# Side-chain swaps in a minibinder against a SiaC family domain

The target is a SiaC family regulatory phosphoprotein domain-containing protein from Cytophagales, possibly represented here by a single domain.

Target sequence: MKSLEIEESYYSPRISFDVRHNEFVISGESYLEHAYEFYKPVINWLEQYLKNNKNPLTIQFQLTYFNTPSSGMIFTILKMLEEYQQAQHIPIKIAWFVSPNNEELLAEGEMFKEDFPTLPFEFKIPTMVA

Its site is helical, with exposed nonpolar side chains among charged ones. Every structure and binding outcome described here is computed, not measured.

Starting binder, 73 residues: MAEEDEENEERIRRLEELIEEVKEQGYSENDEAQFVRFRVRAAAKRGRYAIDDDQYEHFVSILERLLEEARER

Co-folded model of the target and the binder:
């Protein structure tokens, strides 16, 4: 299956799902009012990829900001990943990148971790210190 | 009790009522309904996860839309 690459825009994040290197990154800022239109193809790609995937998978969230509609779409992605892990017994890991100074983003990550207790969350500091 | 605590408690109570109505209409597995339910649960843990005005407006709009869809079926 081909990798998914979407360049960031003024109000949407970068998507880089690199199948060859087993590296799956969502990065930047998500200000989308109509978040479904942007994230639906991302979710569809992941659904298709997961049908045949046998490898452990880490999804890296390197978002520095996201609005509430985007948060709802992230929730949908995480729910799909939890269901896949349970159904296929393939390990899934979530890497949540957040500066220690960003209390709101940290709180969002902690809420998602509580929402999906069977998905391992790793909280990581970005390469740029905020 | 403080007025802000009463306001947050009323928001939680209102959202919980809407969540229960949405659930009764068969939307308990809907991703948007679950998202709101989980955020309301986090807010009920007092102190860190209060629901601000923009979040409340968004959550209510989701739940009311789902209820309207149910009425039109």
């Amino acid at each position: 299956m081909k990798s998914l690459e979407i360049e960031e825009s003024y109000y949407s994040p970068r998507i880089s799902f690199d199948v060859r290197h087993n590296e799956f990154v969502i990065s930047g800022e998500s200000y989308l009012e109509h978040a479904y239109e942007f994230y639906k193809p991302v979710i569809n790609w992941l659904e298709q990829y997961l049908k045949n995937n046998k490898n452990p998978l880490t999804i890296q969230f390197q978002l520095t900001y996201f609005n509430t509609p985007s948060s709802g779409m992230i929730f949908t992605i995480l729910k799909m990943l939890e269901e896949y892990q349970q159904a296929q017994h393939i390990p899934i890991k979530i890497a949540w990148f957040v500066s220690p100074n960003n209390e709101e983003l940290l709180a969002e990550g902690e809420m998602f971790k509580e929402d999906f207790p069977t998905l391992p969350f790793e909280f990581k500091i970005p390469t740029m210190v905020a | 009790m403080a007025e802000e605590d009463e306001e947050n408690e009323e928001r939680i109570r209102r959202l919980e009522e809407l969540i229960e109505e949405v659930k009764e209409q068969g939307y308990s597995e809907n991703d948007e309904a679950q998202f709101v339910r989980f955020r309301v649960r986090a807010a009920a843990k007092r102190g860190r996860y209060a629901i601000d005005d923009d979040q409340y407006e968004h959550f209510v709009s989701i739940l009311e839309r789902l209820l309207e869809e149910a009425r039109e079926r």

Binder helix 2 initially lies across target Phe75 and Met111, with salt bridges to target Lys79 and Asp115, while helix 3 meets target Thr68 and Pro69. Each round is compared with the parent, the best design so far.

## Helix 2 and its neighbors

In round 1, Asp31Thr + Phe38His is predicted to strengthen binding greatly and becomes the parent. Binder Asp31 formed a salt bridge with target Lys79; threonine instead packs against target Phe75 and Thr76, and binder Glu29 loses its backbone hydrogen bond to Lys79. Binder His38 keeps phenylalanine's contacts with target Phe75 and Asp115 and adds a hydrogen bond to the latter. A polar ring plausibly suits this aromatic and acidic pairing, though neither swap is isolated.

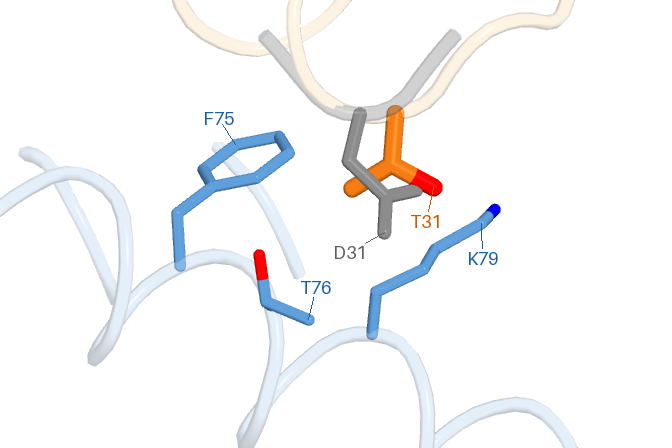
Asp31Thr near target Phe75, Thr76 and Lys79, with the old side chain gray, the new one orange and target residues blue. Only one of the repeated predictions is pictured each time, with dashes for its possible hydrogen bonds; a bond that most other predictions lack is treated as absent in the text.

Round 2, Phe35Gln + Arg39Ile + Gln55Leu, is computed to be strongly unfavorable. In the parent, binder Phe35 covers target Ser71, Gly72 and Phe75; Arg39 contacts target Met111 and Phe112 and pairs with Asp115; and Gln55 rests on target Thr68. The variant has no reliable placement, perhaps because a ring and a charge go together.

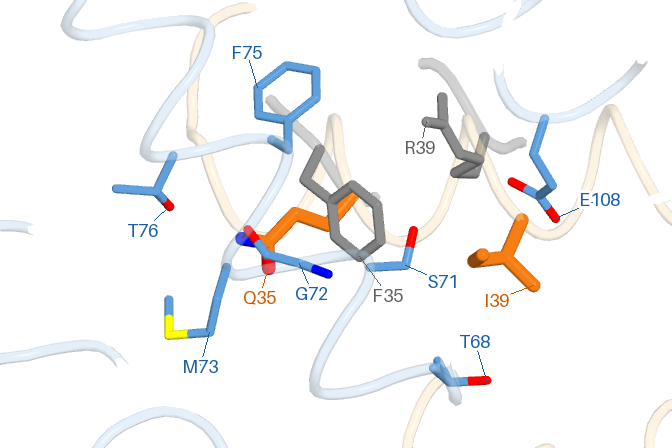
Phe35Gln + Arg39Ile near target Ser71, Gly72, Phe75 and Glu108.

Gln34Glu + Phe35Ser + Gln55Asp, in round 3, is predicted to weaken binding sharply, leaving the pose uncertain. Binder Gln34 and Phe35 both lay against target Phe75. Serine could cover little of that surface, and added acids may suit an acid-rich site poorly.

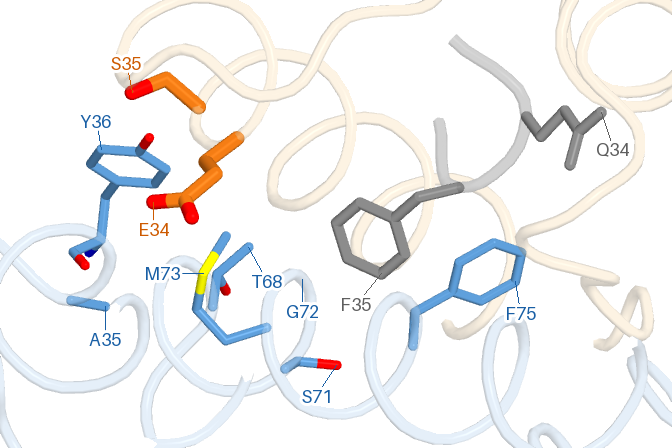
Phe35Ser + Gln34Glu laid onto the parent's pose, near target Ser71, Gly72 and Phe75.

Round 4 brings Arg39Gly + Ala42Val + Tyr49Met, which is computed to be highly unfavorable. All three binder positions bordered target Met111, Ala42 only faintly. No dependable pose results; glycine removes a salt-bridging side chain and may also loosen helix 2.

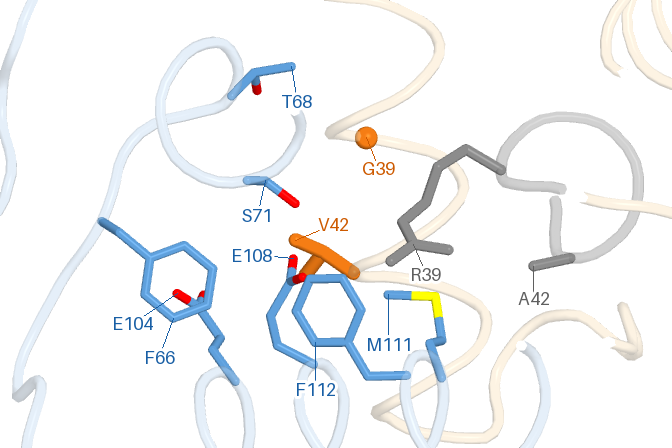
Arg39Gly + Ala42Val laid onto the parent's pose, near target Glu108, Met111 and Phe112.

A large weakening is predicted for Arg39Thr + Arg48Gly + Gln55Phe in round 5, with no well-defined complex. Binder Arg48 had no persistent partner, so suspicion falls more on threonine's short, uncharged side chain or on the new bulk beside target Thr68.

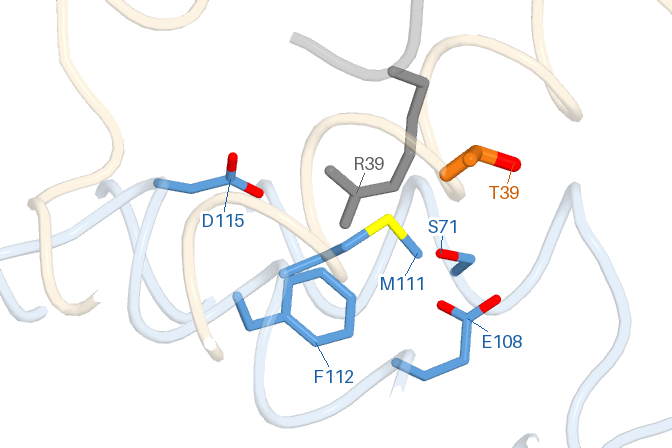
Arg39Thr laid onto the parent's pose, near target Met111, Phe112 and Asp115.

## The loop and the surface around target Met111

Round 6, Arg46Tyr + Tyr49Phe, leaves predicted binding essentially unchanged and is not kept. Binder position 46, previously without a regular partner, now packs on target Ala107 and Met111, while position 49 moves from Met111 to target Glu104, Ala107 and Glu108. The pose shifts: binder Glu29 and Thr31 hydrogen-bond to target Lys79 and His38 reaches Met111, but Arg39 loses its packing and salt bridge. These changes may cancel.

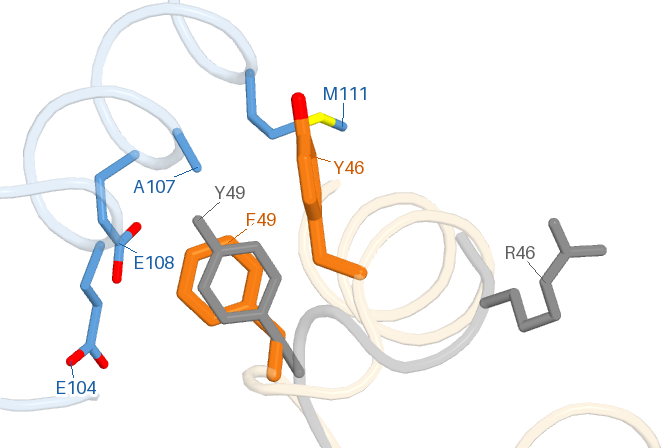
Tyr49Phe + Arg46Tyr near target Glu104, Ala107, Glu108 and Met111, with the old binder laid onto the new pose.

In round 7, Gln34Trp + Arg39Asn + Gln55Leu is computed to be very unfavorable, and the binder cannot be placed with confidence. Tryptophan may crowd target Phe75, where binder Gln34 sat, while asparagine lacks arginine's reach and charge.

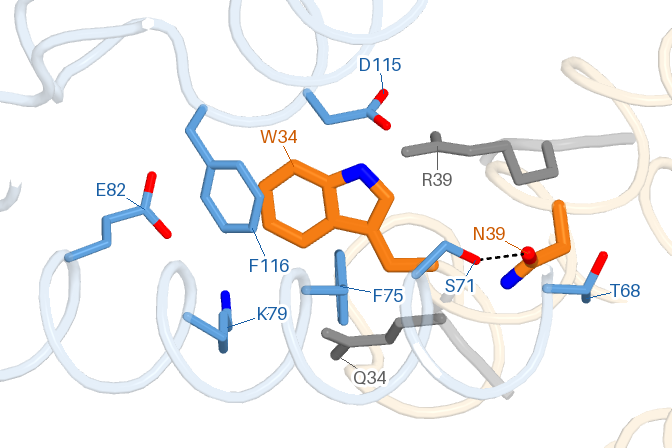
Arg39Asn + Gln34Trp near target Phe75, Lys79 and Asp115.

Asn8Ala + His38Tyr, round 8, is predicted to weaken binding severely, with no trustworthy pose. Binder Asn8 lies in helix 1 without a lasting target contact, making position 38 the likelier cause. Tyrosine can donate a hydrogen bond, but it is longer than histidine or the original phenylalanine and may not fit between target Phe75 and Asp115.

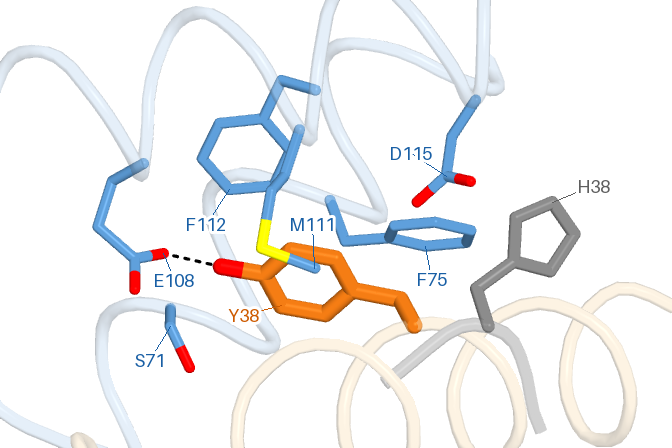
His38Tyr near target Phe75, Met111 and Asp115.

## Helices 2 and 3 around target Thr68 and Gly72

Round 9, Arg39Lys + Arg48Met + Phe59Trp, is computed to be strongly unfavorable. Lysine retains the charge at binder position 39, yet the placement is unresolved. The larger ring replacing binder Phe59 against target Thr68 could be responsible, as could either other swap.

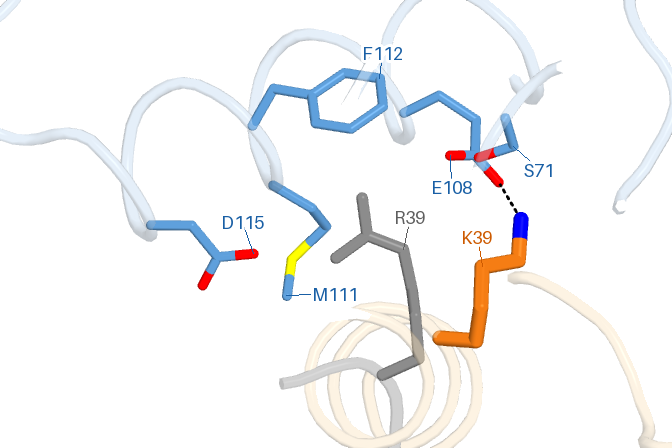
Arg39Lys near target Met111, Phe112 and Asp115.

For Phe35Met + Arg39Gln + Phe59Ile, in round 10, much weaker binding is predicted, in a different pose. Binder Met35 keeps target Gly72 and Phe75 but loses Ser71. Binder Gln39 leaves the Met111 region for target Thr68 and Gly72, hydrogen-bonding to the Thr68 backbone, and Ile59 holds no stable contact. The new bond apparently cannot offset these losses.

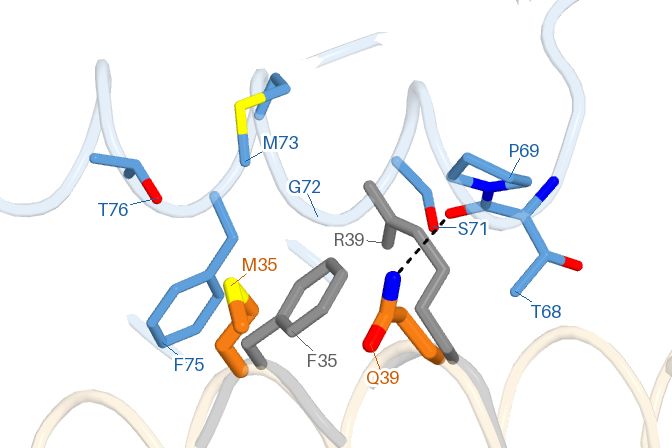
Arg39Gln + Phe35Met near target Thr68, Gly72 and Phe75, with the old binder laid onto the new pose.

Phe35Gln + Arg48Lys + Tyr49Phe is computed to be highly unfavorable in round 11, giving no credible pose. Tyr49Phe was tolerated in round 6, and Arg48Lys is conservative, which implicates binder position 35. Target Gly72 has no side chain, leaving a surface that a flat ring probably covers better than a flexible amide.

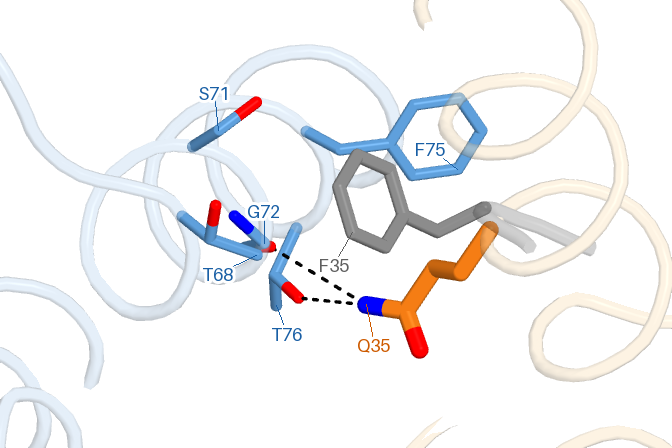
Phe35Gln near target Ser71, Gly72 and Phe75.

Round 12, Ala2Thr + Tyr49Phe + His58Phe, is predicted to strengthen binding and supplies the new parent. Binder Phe49 adds target Ala107 and Glu108 to its Met111 contact, Phe58 retains histidine's packing on target Thr68 and Pro69, and Thr2 has no steady partner. Less polar rings may bury more readily here. As in round 6, binder Glu29 and Thr31 bond to target Lys79 and His38 reaches Met111, while Arg39 releases target Phe112 and Asp115.

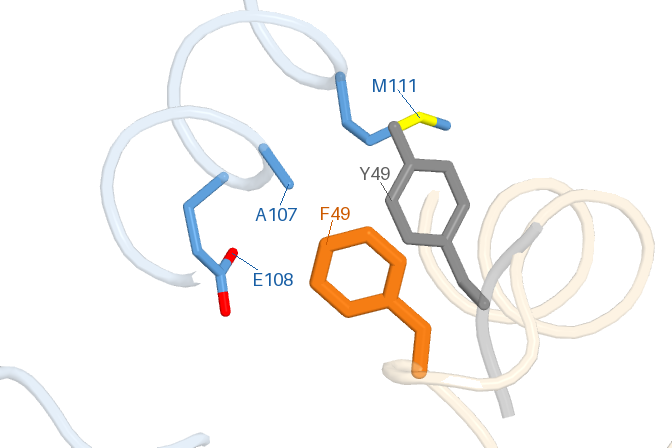
Tyr49Phe near target Ala107, Glu108 and Met111.

In round 13, Phe35Val + Arg41Lys + Phe58Tyr is predicted to weaken binding greatly, and no convincing complex emerges. Valine is smaller than the ring that covered target Gly72, and lysine may not reproduce binder Arg41's salt bridges to target Glu114 and Asp115. Tyrosine also adds a hydroxyl near target Pro69.

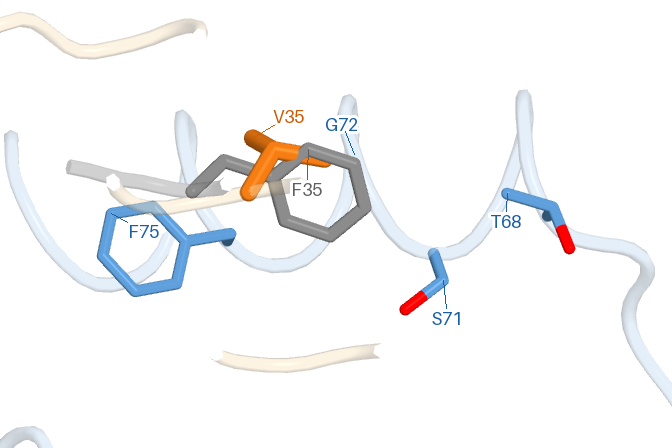
Phe35Val near target Ser71, Gly72 and Phe75.

## The acidic rim and adjoining contacts

Glu7Arg + Ala42Met + Arg46Tyr, round 14, is computed to be favorable and is carried forward. Binder Met42 extends alanine's contact with target Met111 to Glu108. Binder Tyr46 gives up arginine's salt bridges to target Glu110 and Glu114 and packs on Ala107 and Met111; Arg7 makes no sustained contact. Binder Arg39 now pairs with target Glu108, Arg41 meets Met111 and Arg48 meets Glu104, while Phe49 leaves Met111. Fuller packing may explain the gain, although Arg46Tyr brought no net benefit alongside Tyr49Phe in round 6.

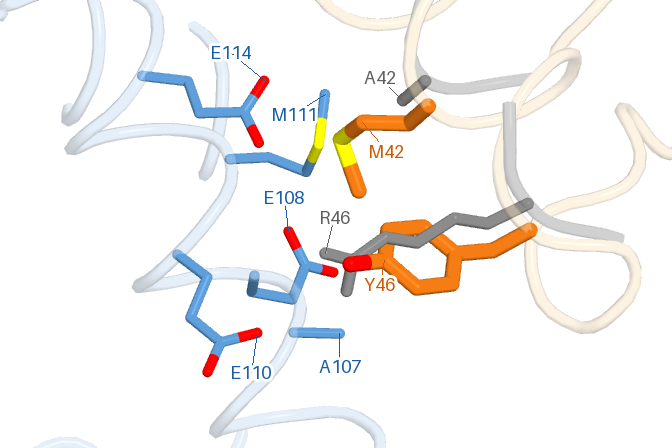
Arg46Tyr + Ala42Met near target Ala107, Glu108, Glu110, Met111 and Glu114.

Round 15, Gln34Asn + Arg39Leu + Gln55Glu, is predicted to weaken binding drastically, leaving the placement in doubt. The binder glutamines hydrogen-bonded to target Lys79 and Thr68, which a shorter amide and a carboxylate may fail to match. Leucine cannot form the salt bridge to target Glu108.

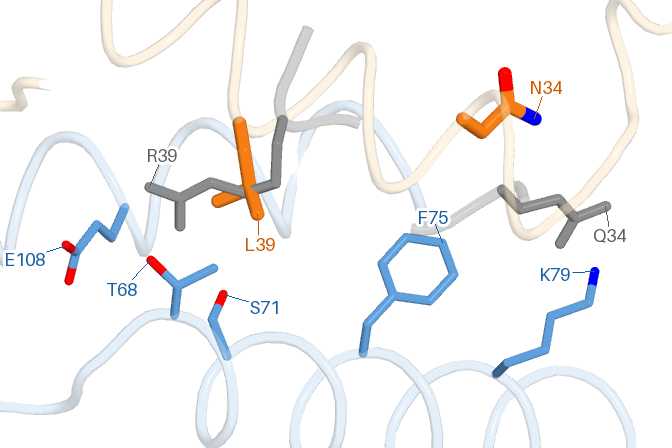
Arg39Leu + Gln34Asn near target Phe75, Lys79 and Glu108.

Arg39Lys + Gly47Pro + Phe59Leu is computed to be roughly neutral in round 16, so the parent stays. Binder Lys39 loses the salt bridge and only grazes target Thr68, Ser71 and Glu108. Binder Leu59 brushes Thr68, which Phe35 now also contacts; Pro47 has no regular partner, and Thr31 loses its bond to target Lys79. Arginine at 39 thus seems dispensable in this parent.

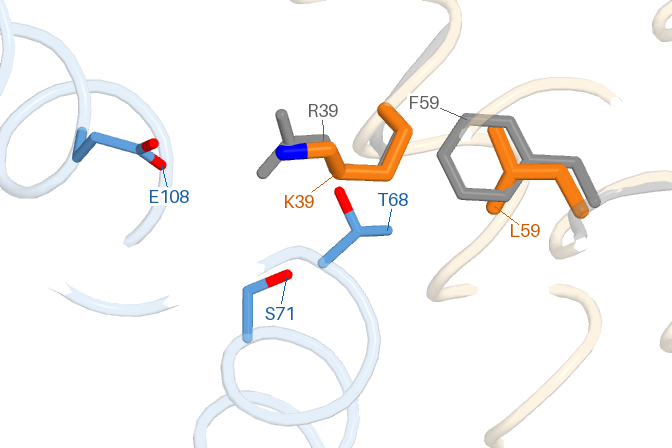
Arg39Lys + Phe59Leu near target Thr68, Ser71 and Glu108.

In round 17, Gln34Gly + Met42Trp + Arg48His is computed to be strongly unfavorable. Binder Gly34 loses the hydrogen bond to target Lys79 and scarcely reaches Phe75. Binder Trp42 keeps target Met111 but trades Glu108 for Glu104 and Ala107, and Phe49 also loses Glu108. Binder His48 only skims target Glu103, where arginine formed a salt bridge. Lost polar contacts and crowding could both contribute.

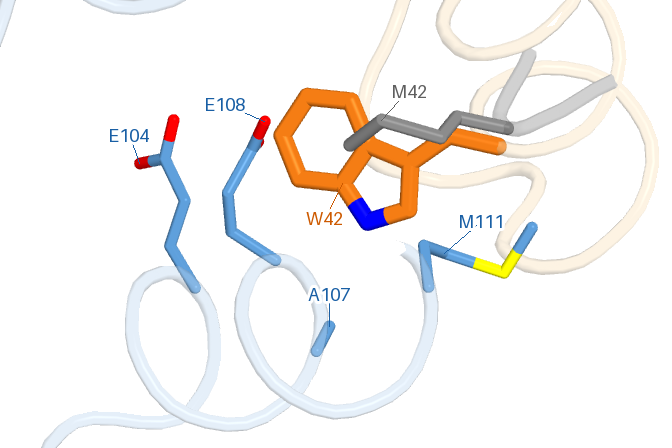
Met42Trp near target Glu104, Ala107, Glu108 and Met111.

## The interface as a whole

The best design comes from round 14 and carries Ala2Thr + Glu7Arg + Asp31Thr + Phe38His + Ala42Met + Arg46Tyr + Tyr49Phe + His58Phe. Its interface is confidently modelled, with predicted binding far stronger than at the start.

Final sequence: MTEEDERNEERIRRLEELIEEVKEQGYSENTEAQFVRHRVRMAAKYGRFAIDDDQYEFFVSILERLLEEARER

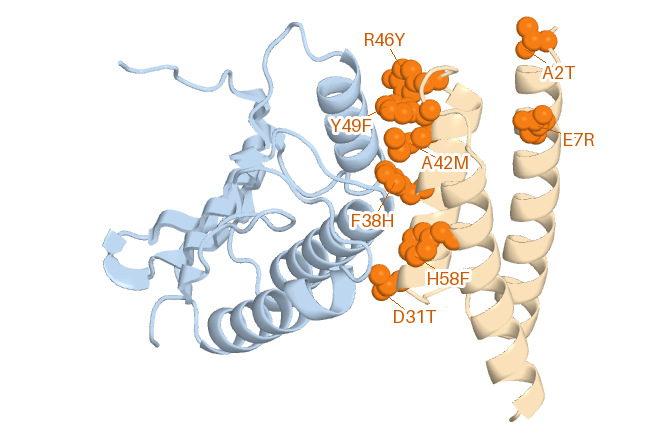
The final complex, with the target pale blue, the binder pale orange and side chains that differ from the start as orange spheres.

The predictions favor a core on binder helix 2: Phe35 over target Ser71, Gly72 and Phe75, a compact polar ring such as His38 beside target Asp115, and Thr31 and Gln34 hydrogen-bonding to target Lys79. Binder Met42, Tyr46 and Phe49 supply hydrophobic packing around target Ala107 and Met111, while Gln55, Phe58 and Phe59 cover target Thr68 and, through Phe58, Pro69. Basic side chains at binder positions 39, 41, 45 and 48 complement the target's acidic rim.

The predictions argue against replacing binder Phe35, Gln34 or Gln55, removing the positive charge at 39, or placing tyrosine at 38 or tryptophan at 42 or 59. Because these swaps always came in combination, each individual preference remains an inference.